# Side-chain swaps in a minibinder against D-tagatose 3-epimerase

D-tagatose 3-epimerase is a bacterial enzyme that interconverts ketose sugars. The site examined here lay mainly on two helical stretches of its surface, one bearing glutamates and the other rich in basic side chains, with a proline, a methionine and a tyrosine offering nonpolar surface among the charges.

Target sequence: MKFGIHLSTFTREWSEDVLEYVPVVKEYGYHGFELPLMSPEEIDLIKVKKMLNRYKLQCTCGTGMNPNRDISSENIEIRQNGIDHLKKCIDICSELESDCLGGVLYAPWGQLKMRSEAKDNIKMSLEALSDMGEYAGKRGVVLAIEILNRYESYFVNTVSEGKAFLKQINNKNIKLHFDTFHSNIEEKNMYGAIVEGGKDIYHIHFCENNRGVPGSGNINWNEVKRGICDIGYDRWITLENFVMAECEVGRDVNIWRYIEKDGNTAACEGIKFMKNLFGEV

Starting minibinder, 93 residues: MSELSVEAYFYRKSREAKKALKKNPNDKKAQALYAISEAYLWHALSDTPEEKEEIREDARQLIALAKEHGFPSGGELEFSEEALEFLRSRGLL

The predicted pose of the binder on its target:
Amino acid sequence: MKFGIHLSTFTREWSEDVLEYVPVVKEYGYHGFELPLMSPEEIDLIKVKKMLNRYKLQCTCGTGMNPNRDISSENIEIRQNGIDHLKKCIDICSELESDCLGGVLYAPWGQLKMRSEAKDNIKMSLEALSDMGEYAGKRGVVLAIEILNRYESYFVNTVSEGKAFLKQINNKNIKLHFDTFHSNIEEKNMYGAIVEGGKDIYHIHFCENNRGVPGSGNINWNEVKRGICDIGYDRWITLENFVMAECEVGRDVNIWRYIEKDGNTAACEGIKFMKNLFGEV
Amino acid sequence: MSELSVEAYFYRKSREAKKALKKNPNDKKAQALYAISEAYLWHALSDTPEEKEEIREDARQLIALAKEHGFPSGGELEFSEEALEFLRSRGLL
Repeated sequence: MKFGIHLSTFTREWSEDVLEYVPVVKEYGYHGFELPLMSPEEIDLIKVKKMLNRYKLQCTCGTGMNPNRDISSENIEIRQNGIDHLKKCIDICSELESDCLGGVLYAPWGQLKMRSEAKDNIKMSLEALSDMGEYAGKRGVVLAIEILNRYESYFVNTVSEGKAFLKQINNKNIKLHFDTFHSNIEEKNMYGAIVEGGKDIYHIHFCENNRGVPGSGNINWNEVKRGICDIGYDRWITLENFVMAECEVGRDVNIWRYIEKDGNTAACEGIKFMKNLFGEV
Repeated sequence: MSELSVEAYFYRKSREAKKALKKNPNDKKAQALYAISEAYLWHALSDTPEEKEEIREDARQLIALAKEHGFPSGGELEFSEEALEFLRSRGLL
């Protein structure tokens, strides 16, 4: 099992250089990080490779759709932009020897529709994901689609729905990305949801019920641990916290008050909690 | 100060210098601060003695050029004494 951290946990603005925090990731005792690929064309890939080697870290990648690049769009140019974006992110993952591209790969978060009015959008997205699963598989990359809460997406909200979509996509290189923050809103039972996901869960984000440090709130972490252990999950558990207010990142994920002093505090306390929860030092 | 702590320090100095350069691209103090901080970082990231020596040579040339134009190096760039020791030990001052 590998403990990671999403580098956007540290930043106030999306334009900040996330690589500044890689030495901190190593110092705090993480095994690696999740690299945000929101602007993949701006990534200094040579620098990232050298940092992974220097600090003996591994990485995963994460990305999402937006209104101008969206594989669910009825507009063919916007849909093609989404496909091109995914291909670029997959190529970066492969180059970094990362086996996972996670995130909101199917539609922009924050765009909400009634599902009955979005049947074509859903169909187009699942077809594109099937094609992208083939592209990714040739490059040794698995696409892990993130299950979101109702307030951020209409598309897929539960593990049960995620598994139904995997069946429709019908590609072994498309898997599920489970997030405790989102699942705490949508699932009746965290243990039951994790067990239902089983081997289809390929990436996991840890975040407390209020986006704070895991263990500091209302999530039953012993049930989460029990589920993860019972399915034999041995991959990444990655901290994704957004704890700072009065900044672009916080606004975009609806953080209106400071939950922790800063991202460093969340990162430091988060790794201690995760290691203690799983009995690792 | 551990190597990880010093590397984080120079990442922060590089970011601060880059921010100052966005406001005034002709800020010679910020140009020097940025160049020296990045030289330390790329030296730490380099894999071979040849890469390390190229970085040292480039840093020495930038420092010499800065001194020729009356710009200070080292402590006058607001590096801590500990950071200056790391720069000297790498041949970057």

The binder met the site with its first two helices, a loop and the beginning of its third helix. Each mutant was made from the best design so far and compared with it. All structures and binding outcomes described here were computed, and none was measured.

## 1. E7I, R15A and L45M

On the binder's first helix, E7 had formed a salt bridge with target R54 and a hydrogen bond to target Y55, while R15 had paired with target E20. L45, on its second helix, had rested against the target's K47, K50, M51 and R54. With all three swapped, predicted binding was weaker, and the starting design was retained. The mutant could not be placed reliably. Losing two salt bridges was a plausible cause, although no swap was isolated.

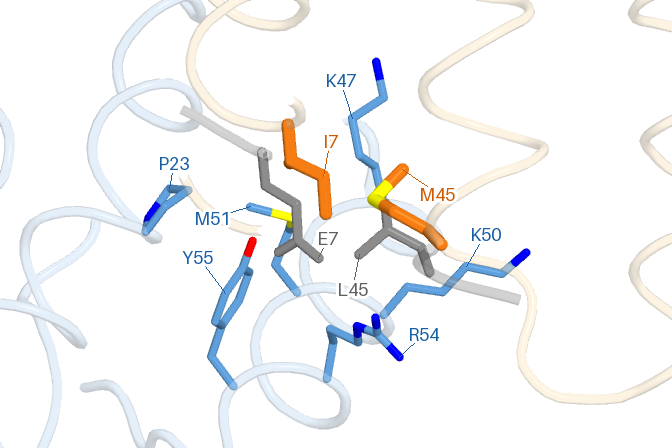
Binder swaps L45M and E7I near target M51, R54 and Y55, with old side chains in gray, new ones in orange and target residues in blue. Throughout, dashed lines are the polar contacts of just the one model drawn; the description keeps to bonds found in a majority of the models.

## 2. Y11D

Aspartate replaced the binder's Y11, a first-helix residue that had touched target E20, P23 and M51. Predicted affinity was far lower, and the swap was dropped. No dependable pose emerged, but a short acid would probably cover little nonpolar surface and be repelled by target E20.

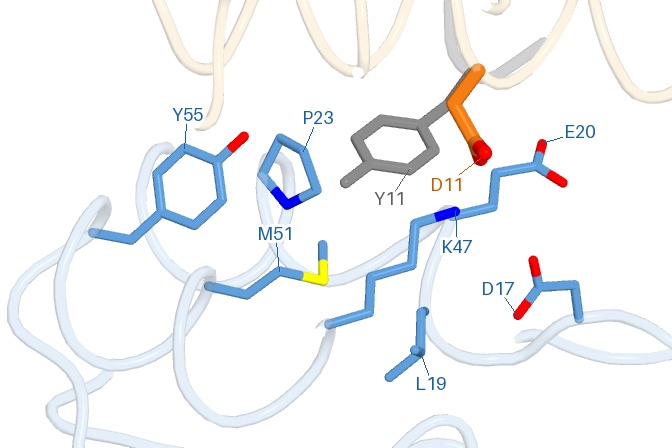
Y11D laid onto the earlier design's pose, near target E20, P23 and M51.

## 3. L45W

The binder's L45, surrounded by target K47, K50, M51 and R54, became tryptophan. The modelled interface improved, making this the best design so far. W45 kept those neighbours and added a hydrogen bond to target Y55. The indole probably suited the spot because it combines a broad nonpolar face with a hydrogen-bond donor. Elsewhere, binder R12 took over from R15 in lying against target E20, and binder E38 lost its salt bridge to target K47.

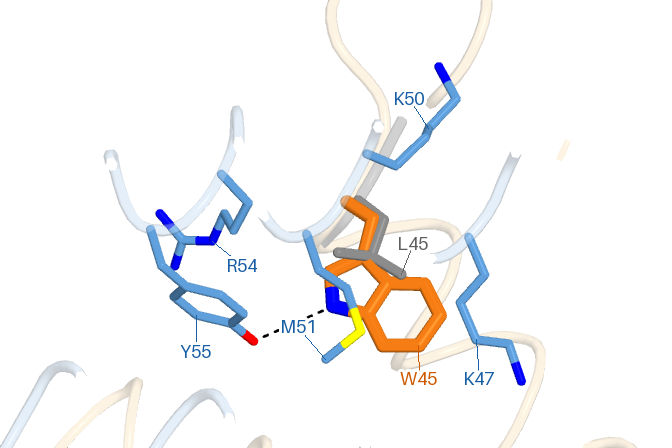
L45W among target K47, K50, M51, R54 and Y55.

## 4. L4A and W45V

Two binder side chains were shortened: L4, which had lain against target K26, E27 and Y55 from the start of the first helix, and W45, with its packing around target M51 and its bond to Y55. The pair was predicted to diminish binding greatly and was not kept. The bound arrangement was uncertain, though both swaps presumably stripped cover from around target Y55.

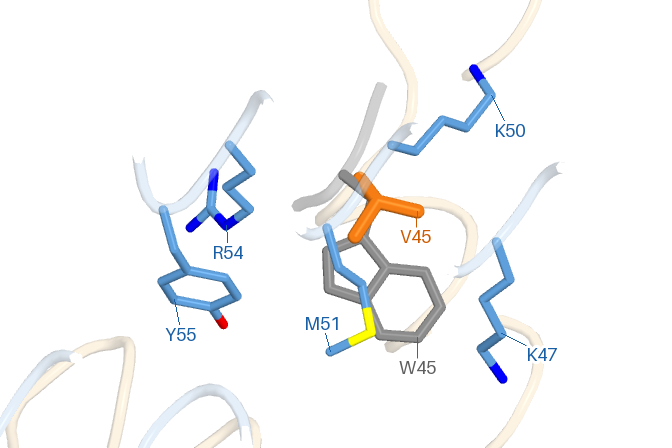
W45V beside target K47, K50, M51, R54 and Y55.

## 5. Y11R

Arginine took the place of binder Y11, which in the W45 design had hydrogen-bonded to target D17 and K47 and also touched L19, E20 and M51. Predicted binding was much weaker, so tyrosine stayed. New contacts could not be assigned. A flexible cation may have been a poor substitute for a ring so close to the target's L19, M51 and positively charged K47.

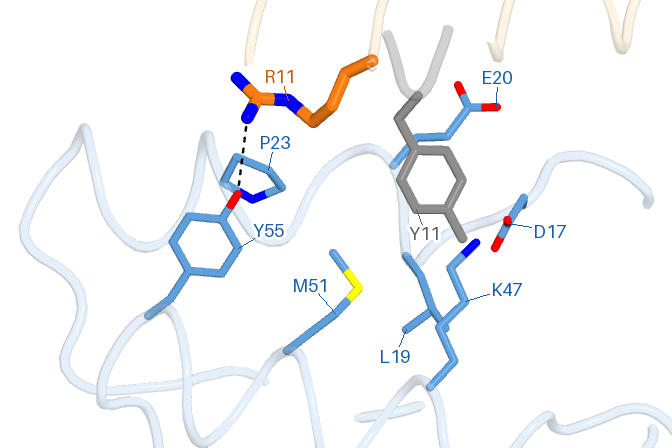
Y11R with target D17, L19, E20, K47 and M51.

## 6. E51F

The binder's E51, on its third helix, had formed a salt bridge with target K50 and was changed to phenylalanine. This swap was expected to hurt severely and was discarded. Although no trustworthy pose was available, the result suggested that the charge pair mattered and that an aromatic ring could not stand in for it.

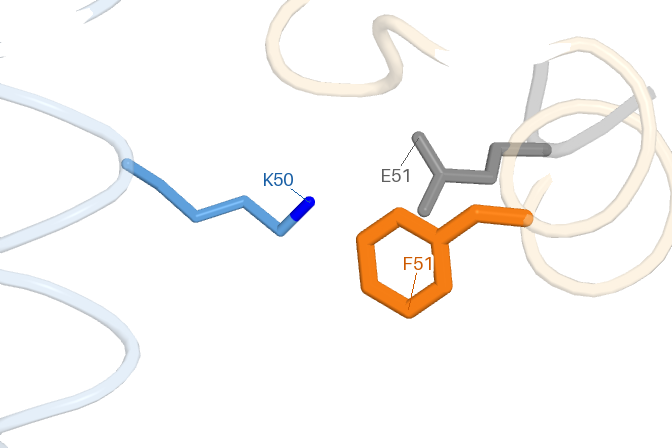
E51F laid onto the earlier design's pose, beside target K50.

## 7. L4R

Binder L4, in contact with target K26, E27 and Y55, was swapped for arginine. Predicted affinity was much lower, and leucine remained. The mutant had no well-defined placement. Arginine could in principle have paired with target E27, but repulsion from target K26 and poorer nonpolar packing may have counted for more.

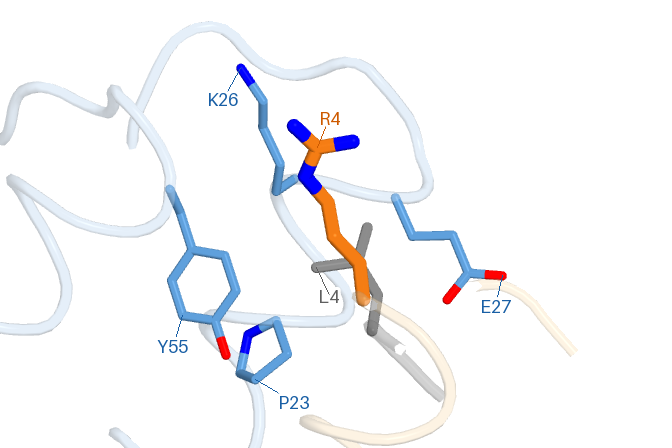
L4R near target P23, K26, E27 and Y55.

## 8. A8G, Y11E and D47N

In the binder, A8 had only grazed target E20, P23 and V24, and Y11 had bonded to target D17 and K47. Its loop residue D47 had made a salt bridge with target K50 and a hydrogen bond to N53. The modelled interface deteriorated sharply, and the mutant was set aside without a reliable pose. Glycine may have loosened the helix, glutamate faced an acidic patch, and asparagine removed a paired charge, but these effects could not be separated.

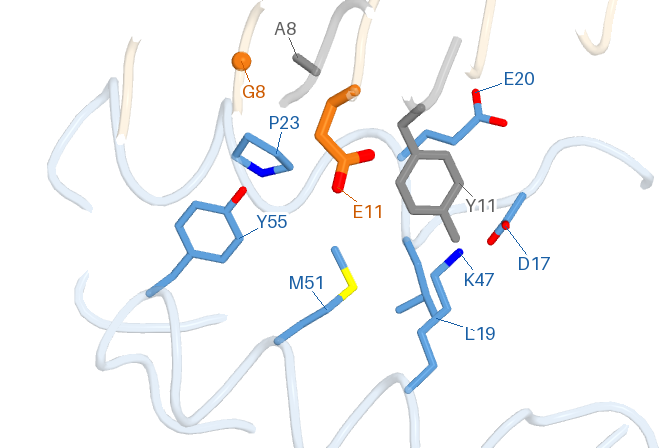
Y11E and A8G near target D17, E20, P23 and K47.

## 9. Y11V

Valine was substituted for binder Y11, whose ring had reached from target D17 and L19 across to K47 and M51. The swap was predicted to diminish binding by a wide margin and was rejected. V11 touched only target E20 and P23, apparently being too short to reach M51. Binder R15 gained a hydrogen bond to target Y21, while binder R12 and W45 lost contact with target E20 and K50, respectively.

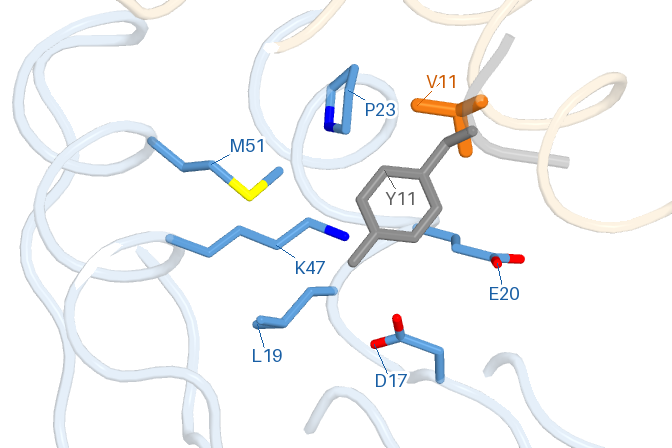
Y11V with target E20, P23, K47 and M51.

## 10. E7H

Binder E7, the partner of target R54 and Y55, became histidine. Predicted affinity was lower, so glutamate was kept. H7 still hydrogen-bonded to target Y55 and lay against it and P23, but the salt bridge to R54 was gone. Binder D47 also lost its bridge to target K50, and the restored pairing of binder E38 with target K47 seemingly did not compensate.

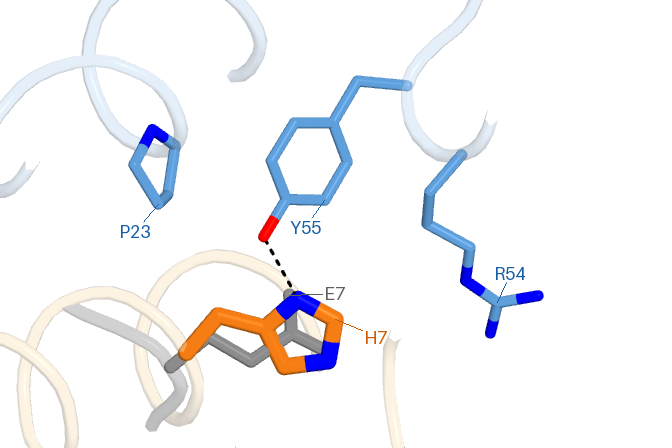
E7H beside target P23, R54 and Y55.

## 11. Y11M

Methionine was tried in place of binder Y11, which had bonded to target D17 and K47 and touched M51. Predicted binding was weaker, and the swap was not adopted. M11 contacted target E20, P23 and M51 without tyrosine's hydrogen bonds, and the backbone of binder A44 lost a hydrogen bond to target R54. Reaching target M51 may explain why the penalty was smaller than with valine.

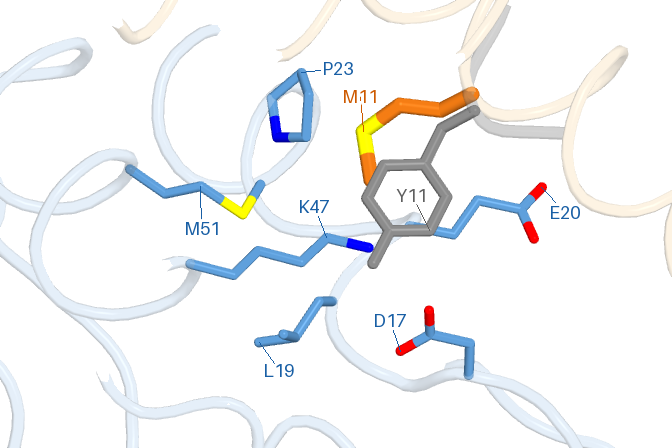
Y11M among target D17, E20, P23 and M51.

## 12. V6I and Y11L

This mutant altered binder V6, which had no persistent target contact, together with Y11, the partner of target D17 and K47. Predicted affinity was essentially unchanged, and the best design so far stood. I6 made no steady contact either, L11 met target E20, P23 and M51, and binder E38 paired with target K47. Tyrosine's hydrogen bonds thus appeared replaceable here. Leucine and methionine touched the same residues, so those contacts did not explain their different outcomes, and V6I may have contributed.

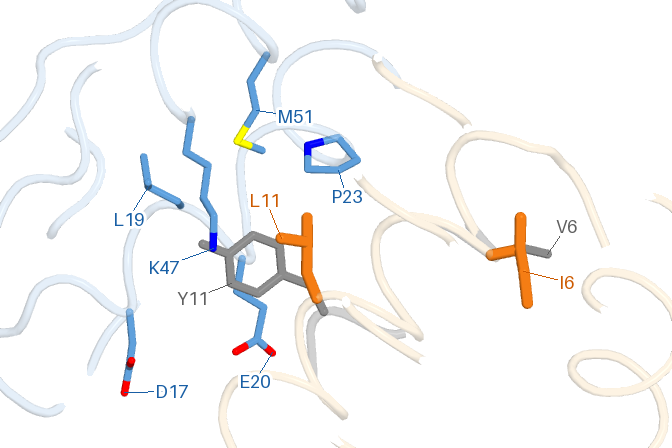
Y11L and V6I, with target E20, P23 and M51.

## 13. D47K and E51I

The binder's D47 and E51 had both paired with target K50, and D47 had also bonded to target N53. Swapping them for lysine and isoleucine was expected to hurt greatly, and both acids were retained. No pose could be trusted, but the likely reason was electrostatic: target K50 lost both partners and was offered a like charge instead.

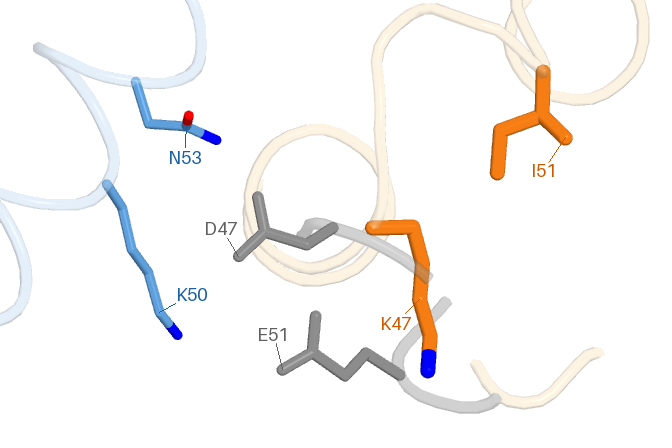
D47K and E51I near target K50 and N53.

## 14. L4I

Binder L4, against target K26, E27 and Y55, was exchanged for its isomer isoleucine. The swap was predicted to boost binding and joined W45 in the best design so far. I4 kept target Y55 but traded K26 and E27 for P23, while binder R12 eased away from target E20. Branching closer to the backbone may have directed the side chain toward a less polar surface.

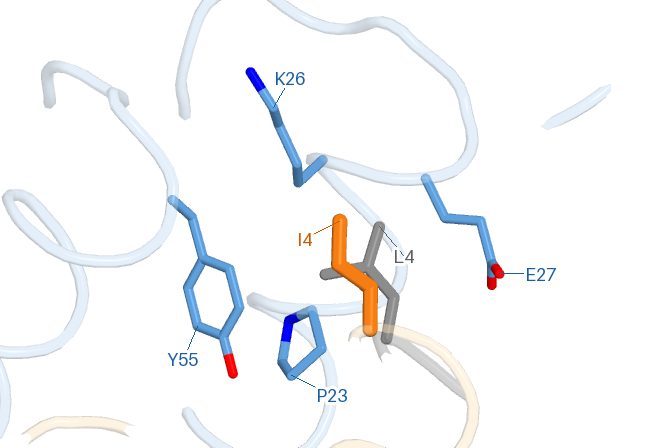
L4I with target P23, K26, E27 and Y55.

## 15. R12H and R15N

Two arginines on the binder's first helix were replaced. R12 had only brushed target E20, and R15 had leaned on target D17. Predicted affinity was higher, and both swaps were carried forward. H12 and N15 each hydrogen-bonded to target E20, and H12 also lay against it. Shorter donors may have met this carboxylate more readily than long, mobile arginines, though neither swap was tested alone.

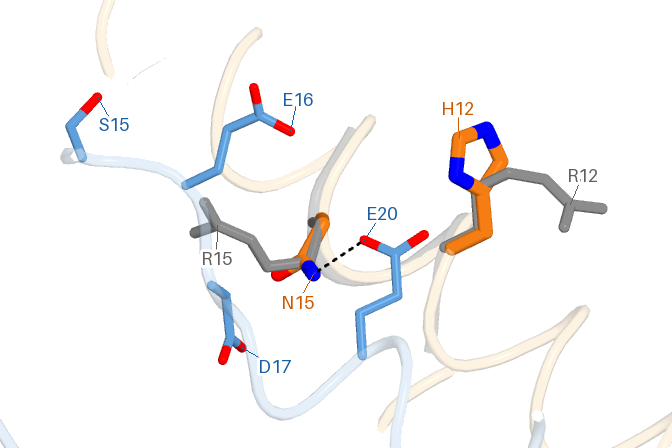
R15N and R12H near target S15, E16, D17 and E20.

## 16. I4F, A8Q and H43F

Binder I4 had touched target P23 and Y55, binder A8 had touched P23, and H43 on the binder's second helix had made no lasting target contact. With these three swaps the modelled interface improved, and the mutant became the best design so far. F4 lay against target K26, E27 and Y55, Q8 spread over target E20, P23 and V24, and F43 remained unengaged. Binder W45 gained packing against target Y55, while binder S5 lost a hydrogen bond to target E27. Fuller coverage by the larger side chains was a likely reason, but the gain belonged to the set as a whole.

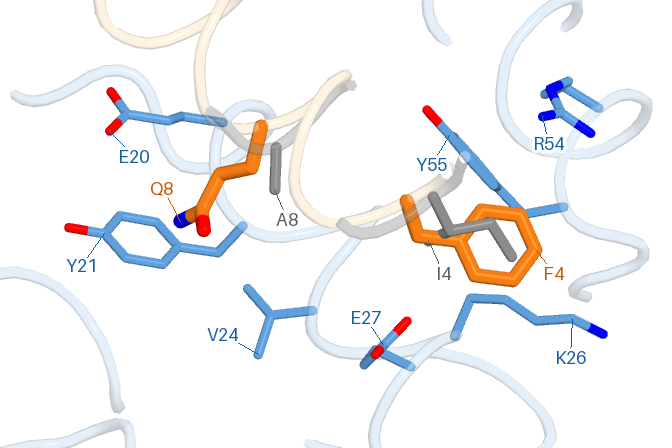
I4F and A8Q with target E20, V24, K26, E27 and Y55.

## 17. F4L, E7N and Y11L

Along the binder's first helix, F4 had covered target K26, E27 and Y55, E7 had engaged target R54 and Y55, and Y11 had bonded to target D17 and K47. Predicted binding was weaker after the swaps, and none was kept. L4 preserved the ring's contacts and added target P23, but N7 held only the bond to target Y55, and L11 met only target E20 and P23. Target R54 lost its salt bridges from both binder positions 3 and 7. These losses probably outweighed new pairings of binder K18 and E38 with target D17 and K47.

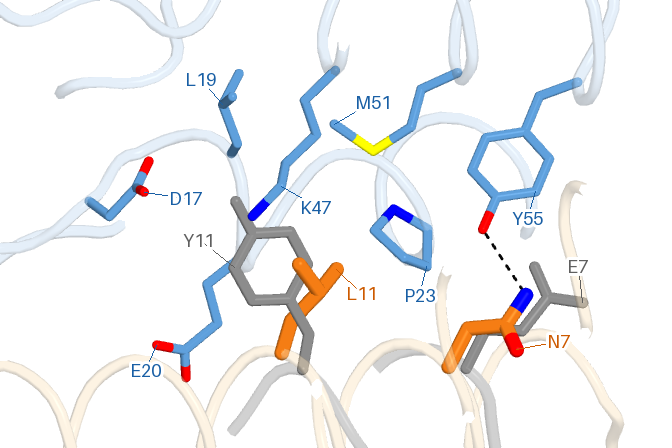
Y11L and E7N near target D17, E20, P23, K47 and Y55.

## The final design and what the predictions favored

Mutant 16 was the best overall, carrying L4F, A8Q, R12H, R15N, H43F and L45W relative to the start. Its predicted binding was far stronger than the starting design's, and its interface was modelled with confidence.

Final sequence: MSEFSVEQYFYHKSNEAKKALKKNPNDKKAQALYAISEAYLWFAWSDTPEEKEEIREDARQLIALAKEHGFPSGGELEFSEEALEFLRSRGLL

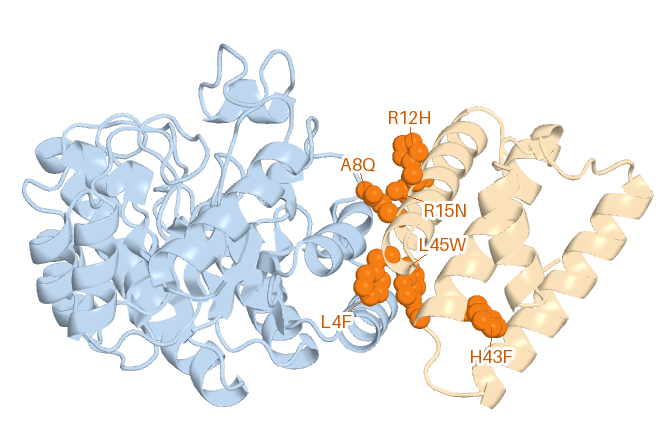
The final complex, with the target in pale blue, the binder in pale orange and side chains that differ from the start as orange spheres.

The predictions favored substantial, uncharged side chains at binder positions 4, 11 and 45, covering the target around P23, M51 and Y55. Tryptophan outdid leucine at 45. At 4, isoleucine helped on its own, and phenylalanine belonged to a further favorable set. Nothing surpassed tyrosine at 11, and leucine matched it only alongside V6I.

Around this core, the predictions favored acids at binder positions 7, 47 and 51, facing target R54 and K50, although position 47 was never changed alone. Histidine at 12 and asparagine at 15 supplied hydrogen bonds to target E20, and glutamine at 8 extended the packing, all on the evidence of combined swaps. The changes to avoid, by these predictions, were placing a charge at 4 or 11, shrinking the core side chains to valine or alanine, and removing the acids opposite the target's basic helix.